Biochemist: The target is the nitrate reductase-like protein NarX from Corynebacterium, and the stretch used here may be one domain of it. Target sequence: MRTHVGIVPAPTPAVAITQQQRRRLFMACSLLLDYPDEVLIQRIPTVREALGAMPAAIEAELEGFFHATDTHAARWLEEHYVDTFDQRRRCSLFLSYYAVGDTRQRGTAILAFRDALGALGFELDRDELPDHLCVLLEAAGLAQGEVHDQATQILATHRDGIEVLRAALETFDSPYAHLIKAVCMALPEIDQELAQHFMELIRQGPPSELVGLGTPFPFAQTENP
The starting binder is a minibinder of 85 residues. Starting sequence: RRRRRRRRRSDNRRILRDYIDRLLRDERNNSFSDFKSSFSSEELEEFKEAARELREEGDIESFLRDLDVPDPKVFAFLYFILAFN

Modelled complex:
């Protein structure tokens, strides 16, 4: 079945970072990958300051993004965001878009993301979509220790889709390509056991019962979603 | 020490709540650039010290949940500035 849209580019070389640096990066990117209204624009200097020191390759990408926000008018950035993320098929911030090609399969993939987050103890508002990159980045950034590593593995399992997004943004010369590339640099190697578990959740939905996970699954059975 | 720390926590939470309430009001009114000029240097130092103590105590999430912030993006932003600033 289709697992992503388009050709998967060569992966971005990894950059060594600490957990605290990854948390800061993921939180910052979650905030910055939203519609850049006046409120977000006003927050950018604070986010830039709070990011602190990062490995040189990541700092270079972040500086590329902040340079663009410094040099373009706020209206330009607003219009660019809409043109890029609302109108271009290859620039989706929803990771299920890259994982499957069929609208019906996206519903199952979205439930798998929700179940994976739920297993780590995250509960989402009813209006949040669990496959949105910003939601996943925020979840990982809020978490510490082992939970942070496990939430980061959800992102790592979907690296191919995130790399497709990065390459598409680079083709359009979008400043948002810098943020996505920084995220890619910070992703760890896939934990194969965890990746197999997430793939199984996508294929069949939640099991009827899983003991010892920290958060109850919301479904006892999978049917007709 | 526990009694002093408990009173300090109550004072710190009031300081942080006042700062956050003003910040969010200024954002809704599109007057963020005027916000910092409305605080004295002493008020800004009180905020920084209160935030540092909240961070050291590991209380950021519980403090923010007590504020009942409705917007997840506001929650994330406040967490970010309290945790990493």
């Amino acid at each position: 079945m289709r697992t992503h849209v388009g050709i998967v580019p060569a992966p971005t070389p990894a950059v060594a970072i600490t957990q605290q640096q990854r948390r800061r990066l993921f939180m910052a990117c979650s905030l910055l990958l939203d519609y850049p209204d006046e409120v977000l624009i006003q927050r950018i200097p604070t986010v830039r300051e709070a990011l602190g020191a990062m490995p040189a390759a990541i700092e270079a990408e972040l500086e590329g993004f902040f340079h663009a926000t410094d040099t373009h008018a706020a209206r330009w950035l607003e219009e660019h965001y809409v043109d890029t993320f609302d109108q271009r098929r290859r620039c989706s911030l929803f990771l299920s878009y890259y994982a499957v090609g069929d609208t019906r399969q996206r519903g199952t993939a979205i439930l798998a993301f929700r179940d994976a987050l739920g297993a780590l103890g995250f509960e989402l508002d009813r209006d949040e979509l669990p496959d949105h990159l910003c939601v996943l980045l925020e979840a990982a950034g809020l978490a510490q220790g082992e939970v942070h590593d496990q939430a980061t593995q959800i992102l790592a399992t979907h690296r191919d889709g995130i790399e497709v997004l990065r390459a598409a943004l680079e083709t359009f010369d979008s400043p948002y390509a810098h943020l996505i590339k920084a995220v890619c640099m910070a992703l760890p190697e896939i934990d194969q056991e965890l990746a197999q578990h997430f793939m199984e959740l996508i294929r069949q939905g939640p099991p009827s019962e899983l003991v010892g996970l920290g958060t109850p699954f919301p479904f006892a059975q999978t049917e007709n979603p | 020490r526990r009694r002093r720390r408990r009173r300090r926590r109550s004072d710190n939470r009031r300081i942080l709540r006042d700062y956050i309430d003003r910040l969010l009001r200024d954002e809704r009114n599109n007057s963020f650039s005027d916000f910092k000029s409305s605080f004295s240097s002493e008020e800004l130092e009180e905020f920084k010290e209160a935030a540092r103590e909240l961070r050291e105590e590991g209380d950021i999430e519980s403090f923010l949940r007590d504020l009942d912030v409705p917007d997840p993006k506001v929650f994330a932003f406040l967490y970010f500035i309290l945790a990493f600033n």
Every structure and every effect on binding discussed here is computed, taken from how a structure prediction model rates the interface, and none of it is measured. Begin with A76->R in the binder's helix 4, which puts a long, positively charged side chain where there was a small methyl group. What does it do?

Structural biologist: It comes out level with the parent in the prediction, so the parent keeps A76. The alanine rests against the target's E138. The arginine still touches E138, adds a salt bridge to it, and reaches the target's L31. Those are sensible contacts for a positive, extended side chain, yet they bring no predicted gain here, and the contacts alone don't say why.

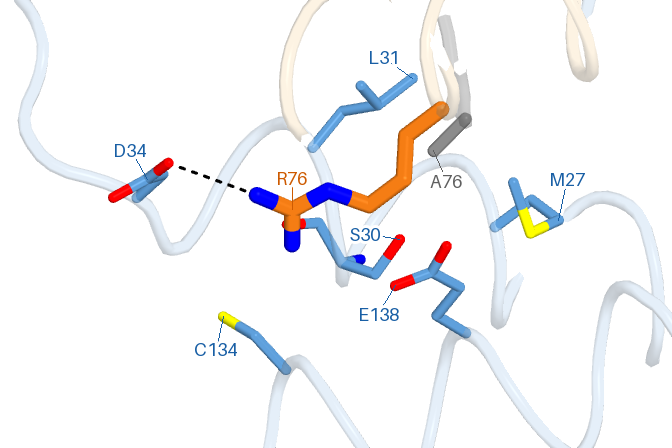
Close-up of A76->R, with the old side chain in gray, the new one in orange and target residues including L31, D34 and E138 in blue. Here and below, any dashes link polar atoms that lie close in one sampled model; the text goes by what most predictions agree on, which may be fewer bonds.

Biochemist: Next is V74->E, also in helix 4. A greasy, branched side chain becomes a negatively charged one. How does that fare?

Structural biologist: Neither ahead nor behind: the prediction can't separate it from the parent, and V74 stays. The valine has only a marginal contact with the target's R43, while the glutamate forms a salt bridge with it. One likely reason this adds so little is that the binder's E27, in helix 1, already pairs with R43, so a second acid may be largely redundant.

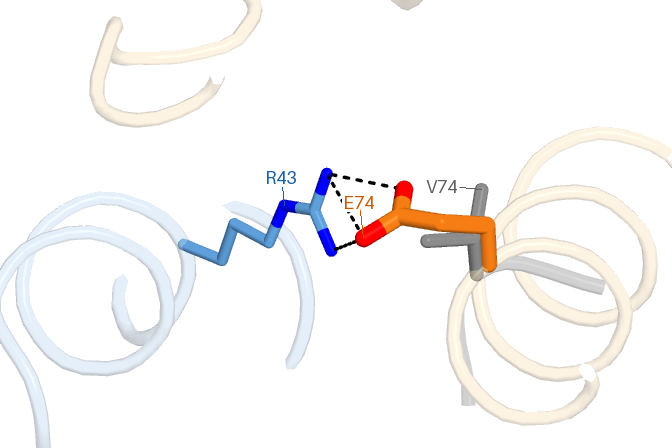
Close-up of V74->E beside the target's R43.

Biochemist: One position along the same helix, K73->E reverses a charge, from positive to negative. What happens?

Structural biologist: This swap comes out behind in the prediction, and K73 is kept. In the parent, the lysine side chain hydrogen-bonds to the backbone of the target's S30 and lies against the target's D34. With glutamate, the model no longer settles on a binding pose it trusts, so there are no new contacts to read. The probable trouble is charge: a glutamate here would face the acidic D34, and like charges repel.

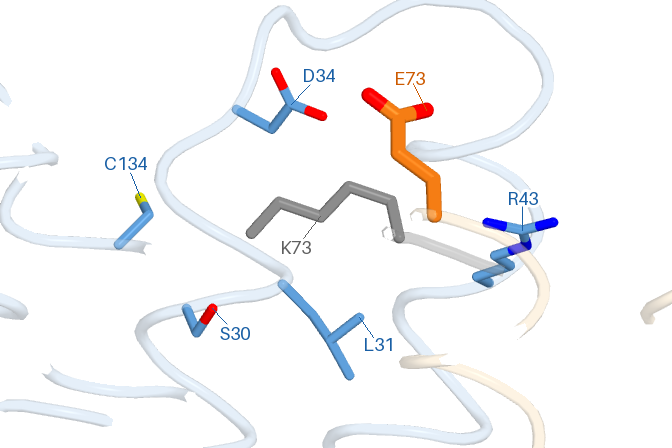
Close-up of K73->E, with the target's S30, L31, D34, R43 and C134 drawn.

Biochemist: Now F77->N, again in helix 4. A large aromatic ring gives way to a small polar amide. Does the interface tolerate it?

Structural biologist: No, it falls far behind the parent in the prediction, and F77 stays. The phenylalanine packs against the target's L31, R43, T46 and V47, a patch that mixes oily side chains with the longer R43. With asparagine the model has no pose it is sure of. The inference is that this patch depends on the broad ring, which the small amide can't replace.

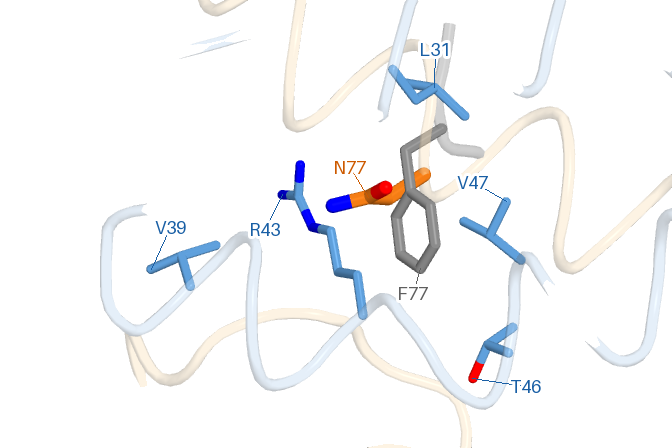
Close-up of F77->N laid onto the parent's pose, with the target's L31, V39, R43, T46 and V47.

Biochemist: F80->K is another helix 4 swap that removes a phenylalanine, this time for a flexible, positively charged lysine. What is the verdict?

Structural biologist: It lands far behind in the prediction, so F80 remains. The ring sits among the target's R24, M27, A28, L31, V47, A50 and L51, which is mostly a hydrophobic pocket. Once lysine takes its place, no trustworthy pose emerges. A charged group is costly to bury among oily side chains, and that is the likely explanation.

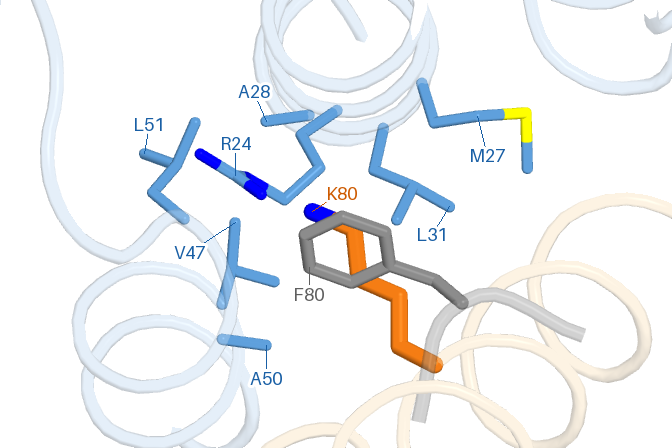
Close-up of F80->K laid onto the parent's pose, with target residues including M27, L31, V47 and L51.

Biochemist: P72->R sits near the start of helix 4. A rigid, uncharged proline becomes a long, positive arginine. Ahead or behind?

Structural biologist: Ahead of the parent in the prediction, so R72 is carried forward. The proline merely rests against the target's E128. The arginine makes salt bridges with both E128 and E138. The plausible reason is simple: this part of the target is acidic, and a positive side chain answers it in a way proline can't.

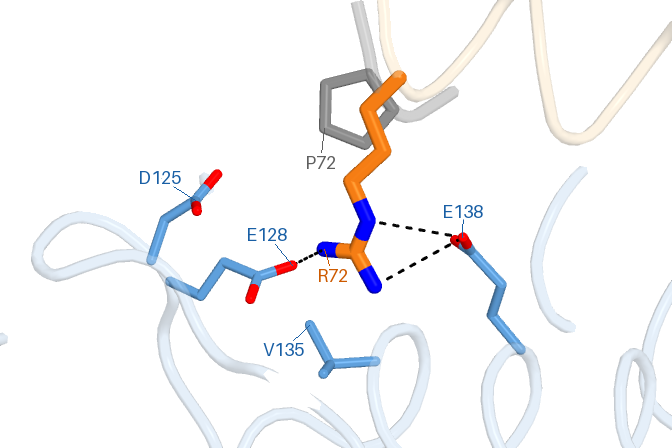
Close-up of P72->R, with the target's D125, E128, V135 and E138.

Biochemist: With R72 in the parent, consider R52->E in helix 2, a full charge reversal. What does the model make of it?

Structural biologist: It comes out far behind, and R52 stays. What makes this instructive is that R52 has no steady contact with the target at all, yet the glutamate version leaves the model without a dependable pose. The interface contacts don't explain the drop. An effect within the binder itself is possible, but nothing here shows it.

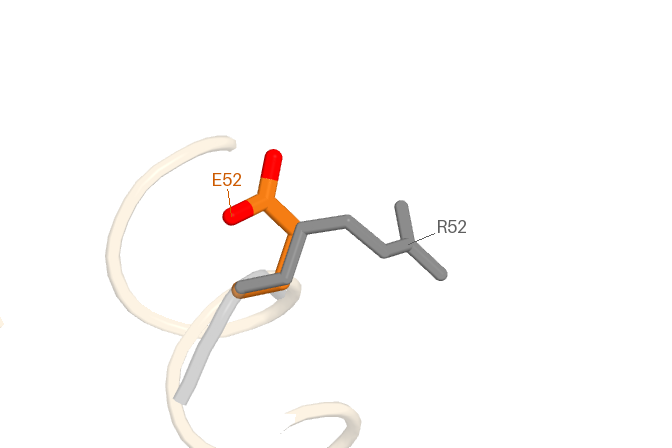
Close-up of R52->E laid onto the parent's pose, where no target residue is close enough to be drawn.

Biochemist: Back to position 77 with F77->M. Methionine is also hydrophobic, but slim and flexible instead of flat and aromatic. How does it compare?

Structural biologist: It ends up a long way behind the parent in the prediction, so F77 is retained. The contacts at stake are again the target's L31, R43, T46 and V47, and again no confident arrangement comes back. Since methionine is hydrophobic and still fails in the model, greasiness alone seems not to be enough. Both results at this position fit a need for the aromatic ring.

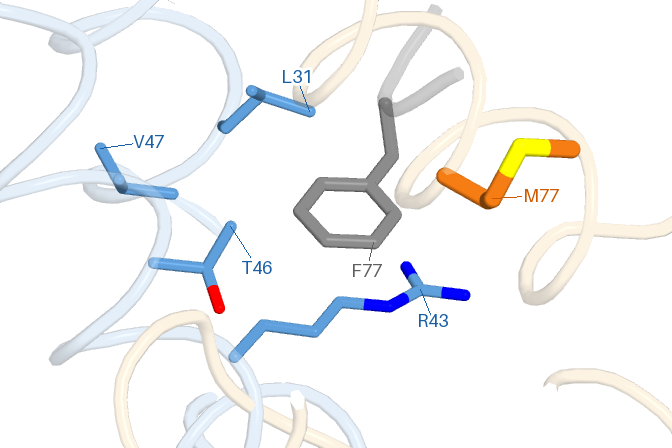
Close-up of F77->M laid onto the parent's pose, with the target's L31, R43, T46 and V47.

Biochemist: The next step makes two swaps together in helix 4: V74->G, which removes a side chain, and F80->M, which trades a ring for a flexible thioether chain. What does the pair do?

Structural biologist: The pair moves ahead of the parent in the prediction, and both G74 and M80 are carried forward. G74 keeps only the slight contact with the target's R43 that V74 has. M80 still packs against M27, A28, L31, V47 and A50, but gives up R24 and L51. Elsewhere, the binder's N30 gains hydrogen bonds to the target's E38 and Q42, and the backbone of the binder's F35 gains one to T46. Perhaps the slimmer methionine fills the pocket while letting the rest settle better, but this step can't divide the credit between the two swaps.

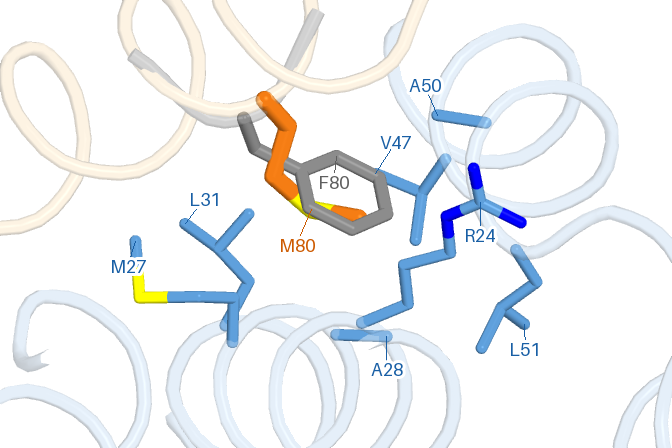
Close-up of F80->M, with target residues including R24, M27, L31, V47 and L51.

Biochemist: D34->S is in a binder loop, and this D34 is the binder's own, not the target's residue of the same number. An acid becomes a small, neutral hydroxyl side chain. The result?

Structural biologist: The swap comes out ahead, so S34 joins the parent. The aspartate only grazes the target's P45 and T46. The serine packs against P45 and hydrogen-bonds to the target's E49. Nearby, the binder's K36 exchanges a salt bridge with E49 for a hydrogen bond from its backbone, and the backbone of E27 gains a hydrogen bond to Q42. A likely factor is that serine removes a negative charge close to the acidic E49.

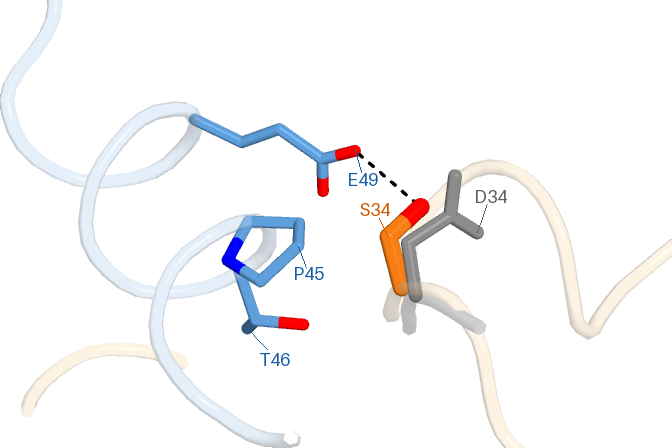
Close-up of D34->S in the binder, with the target's P45, T46 and E49.

Biochemist: A76->R comes up again, now in a parent that carries S34, R72, G74 and M80. Does it read the same way?

Structural biologist: This time it pulls ahead of the parent in the prediction, and R76 is carried forward. In this parent A76 touches only the target's L31. R76 packs against M27, S30, L31, C134 and E138, hydrogen-bonds to the backbone of S30, and forms salt bridges with the target's D34 and E138. R72 also gains a salt bridge with D125, and K73 a hydrogen bond to the backbone of Y35. Some contacts go, including E27's backbone bond to Q42 and M80's packing on L31. The likely gain is the pairing of a positive charge with two acids, where the earlier attempt paired with one. Which of the parent's changes makes the difference can't be told.

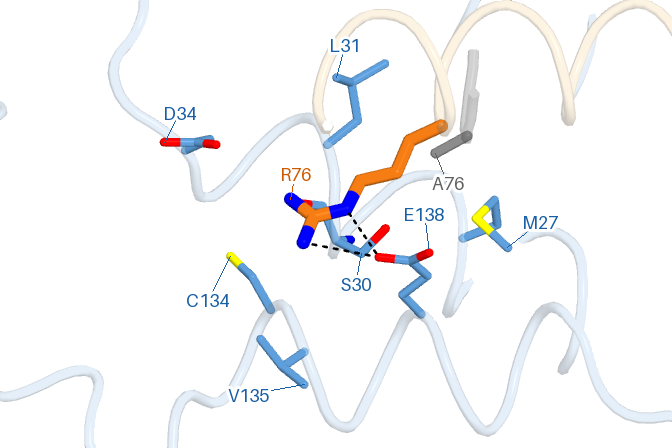
Close-up of A76->R in the updated parent, with target residues including S30, L31, D34, C134 and E138.

Biochemist: Y79->F, in helix 4, is a very small edit: it removes one hydroxyl and keeps the ring. How much does that matter?

Structural biologist: A great deal, according to the model: the swap drops far behind, and Y79 stays. The tyrosine hydrogen-bonds to the target's R23 and packs against M27 and L142. The phenylalanine keeps no steady contact with the target, and the whole binder is posed differently. The hydroxyl is the only thing removed, so the lost polar link to R23 is the natural suspect.

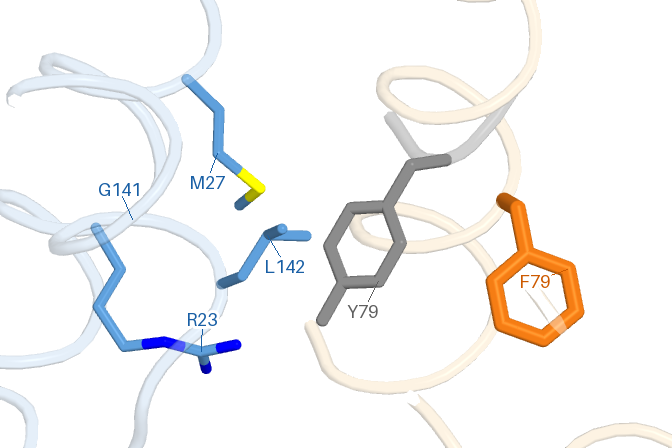
Close-up of Y79->F, with the target's R23, M27, G141 and L142.

Biochemist: L16->I in helix 1 swaps one hydrophobic residue for another of the same size but a different branching. Does it register?

Structural biologist: Yes, it trails the parent in the prediction, and L16 is kept. Neither side chain has a steady contact with the target. The differences appear elsewhere: S34 loses its contacts with P45 and E49, and F35's backbone loses its hydrogen bond to T46, while F77 picks up V47. Those losses go along with the poorer result, but how position 16 would cause them isn't visible in the contacts.

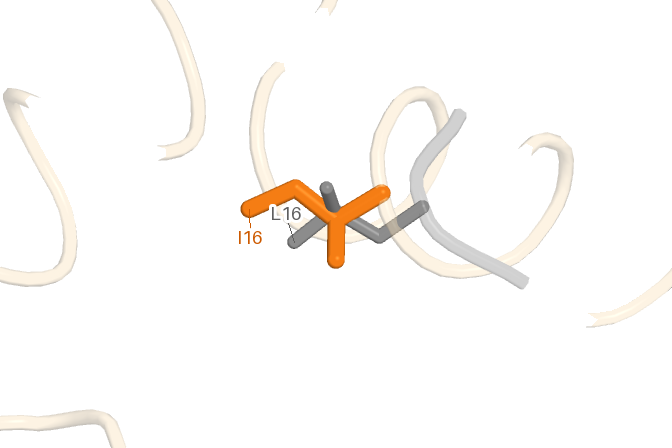
Close-up of L16->I, where no target residue is close enough to be drawn.

Biochemist: K73->R keeps the positive charge but changes its shape and reach. What does that do?

Structural biologist: The two designs come out about even in the prediction, so the parent keeps K73. The lysine packs against the target's L31 and D34, hydrogen-bonds to the backbone of Y35, and forms a salt bridge with D37. The arginine bridges both D34 and D37 but loses L31 and the Y35 bond, and R76 no longer pairs with D34. It looks like a trade between neighbors. What seems to count here is the positive charge, which both residues supply and K73->E does not.

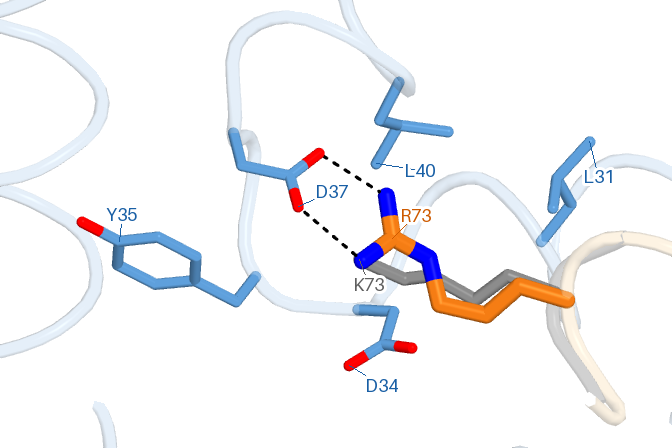
Close-up of K73->R, with the target's L31, D34, Y35, D37 and L40.

Biochemist: G74->E adds a negative side chain at a position that now has none. Where does it land?

Structural biologist: On a par with the parent in the prediction, and G74 stays. The glutamate forms a salt bridge with the target's R43, which glycine barely meets, while the binder's F75 loses its packing on E138. This matches V74->E in the starting design: the salt bridge forms in the model, but brings no predicted advantage, perhaps because E27 already serves R43.

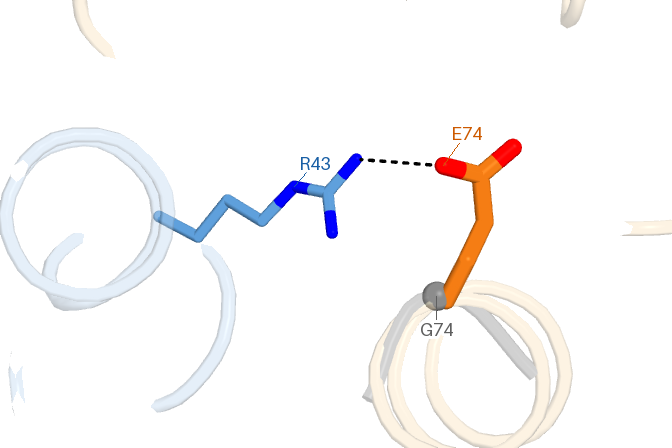
Close-up of G74->E beside the target's R43.

Biochemist: Now Y79->F together with N85->G, the latter at the very end of the chain. What comes of the two?

Structural biologist: Together they sit far behind the parent, and neither is kept. F79 again has no steady hold on the target, and the pose again shifts. G85 does gain backbone hydrogen bonds to the target's Q20 and R24, where N85 has no steady contact, but these don't rescue the design. The missing tyrosine hydroxyl remains the likely problem, and N85->G can't be judged by itself.

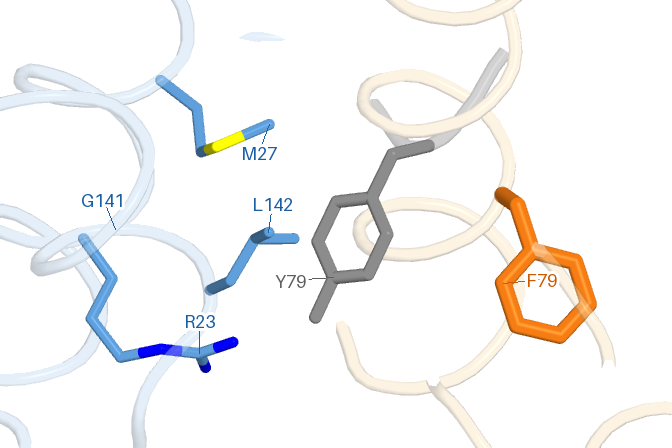
Close-up of Y79->F from the double swap, with the target's R23, M27, G141 and L142.

Biochemist: M80->F restores the original ring at position 80 while leaving the rest of the parent alone. Which side does it fall on?

Structural biologist: Far behind in the prediction, so M80 holds its place. That is surprising from the local contacts, because F80 keeps M27, A28, V47 and A50 and adds R24, L31 and L51. The losses are elsewhere: K36's backbone bond to E49, R72's salt bridge with D125, and K73's packing on L31. A bulkier ring may fill the pocket at the expense of its surroundings.

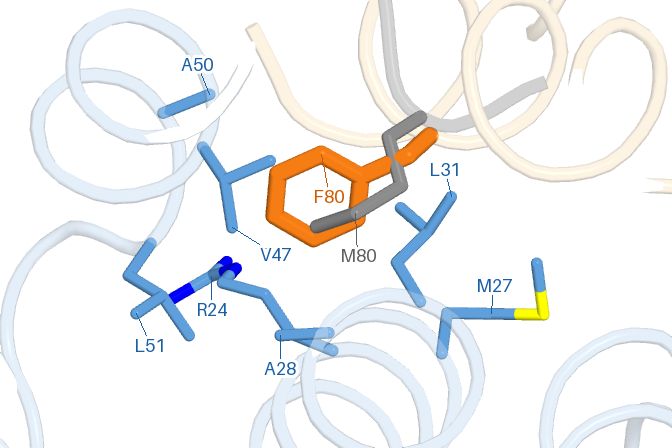
Close-up of M80->F, with target residues including R24, M27, L31, V47 and L51.

Biochemist: And K73->R combined with M80->F?

Structural biologist: The combination also comes out behind, though not by the large margin of M80->F alone, and the parent is unchanged. R73 keeps the Y35 backbone bond and bridges D34 and D37, and F80 makes its wider set of pocket contacts. Against that, F75 loses E138, R76 loses its salt bridge with D34, and F77 loses L31. More contact at position 80 again fails to give a better predicted interface.

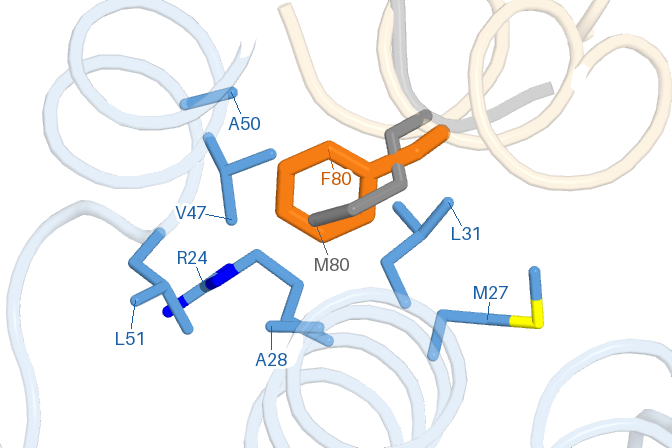
Close-up of M80->F from the double swap, with target residues including R24, M27, A28, L31 and A50.

Biochemist: So which design stands at the end?

Structural biologist: The parent carrying D34->S, P72->R, V74->G, A76->R and F80->M. It comes out far ahead of the starting design in the prediction, with a confidently modelled interface. Final sequence: RRRRRRRRRSDNRRILRDYIDRLLRDERNNSFSSFKSSFSSEELEEFKEAARELREEGDIESFLRDLDVPDRKGFRFLYMILAFN

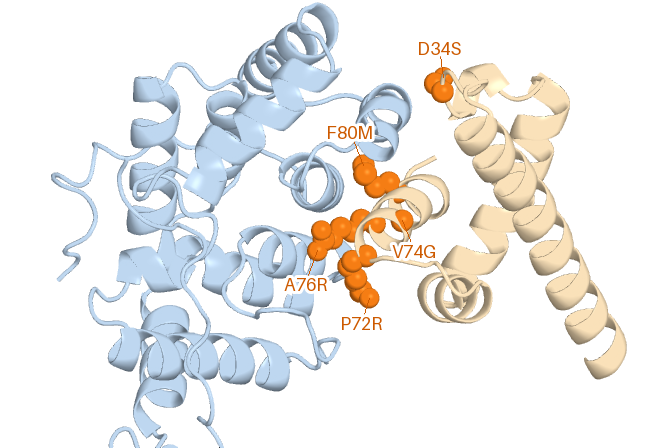
The whole final complex, with the target in pale blue, the binder in pale orange and the side chains that differ from the start as orange spheres.

Biochemist: What does this target want from a binder, then?

Structural biologist: The predictions favor a helix 4 that is positive on one side and hydrophobic on the other. Toward the target's acids, D34, D37, D125, E128 and E138, they favor arginine at 72, lysine or arginine at 73, and arginine at 76, although R76 helps only in the later parent. An acid at 73 is best avoided.

For the hydrophobic part, they favor phenylalanine at 77, where both methionine and asparagine fail, and tyrosine at 79, whose hydroxyl appears to matter. At 80 they favor methionine in the final parent: lysine fails in the starting design, and returning to phenylalanine costs a lot. Position 74 is forgiving. Glutamate there changes little in either background, and V74->G is never tested without F80->M.

In the loop, a small, neutral serine at 34 suits the area around P45 and E49 better than an acid. E27 also pairs with R43, and F84 packs on R23, R24 and M27, but neither is varied, so their importance is only suggested. Finally, L16 and R52 are better left alone, even though they don't touch the target. Whether any of these designs really binds remains unknown.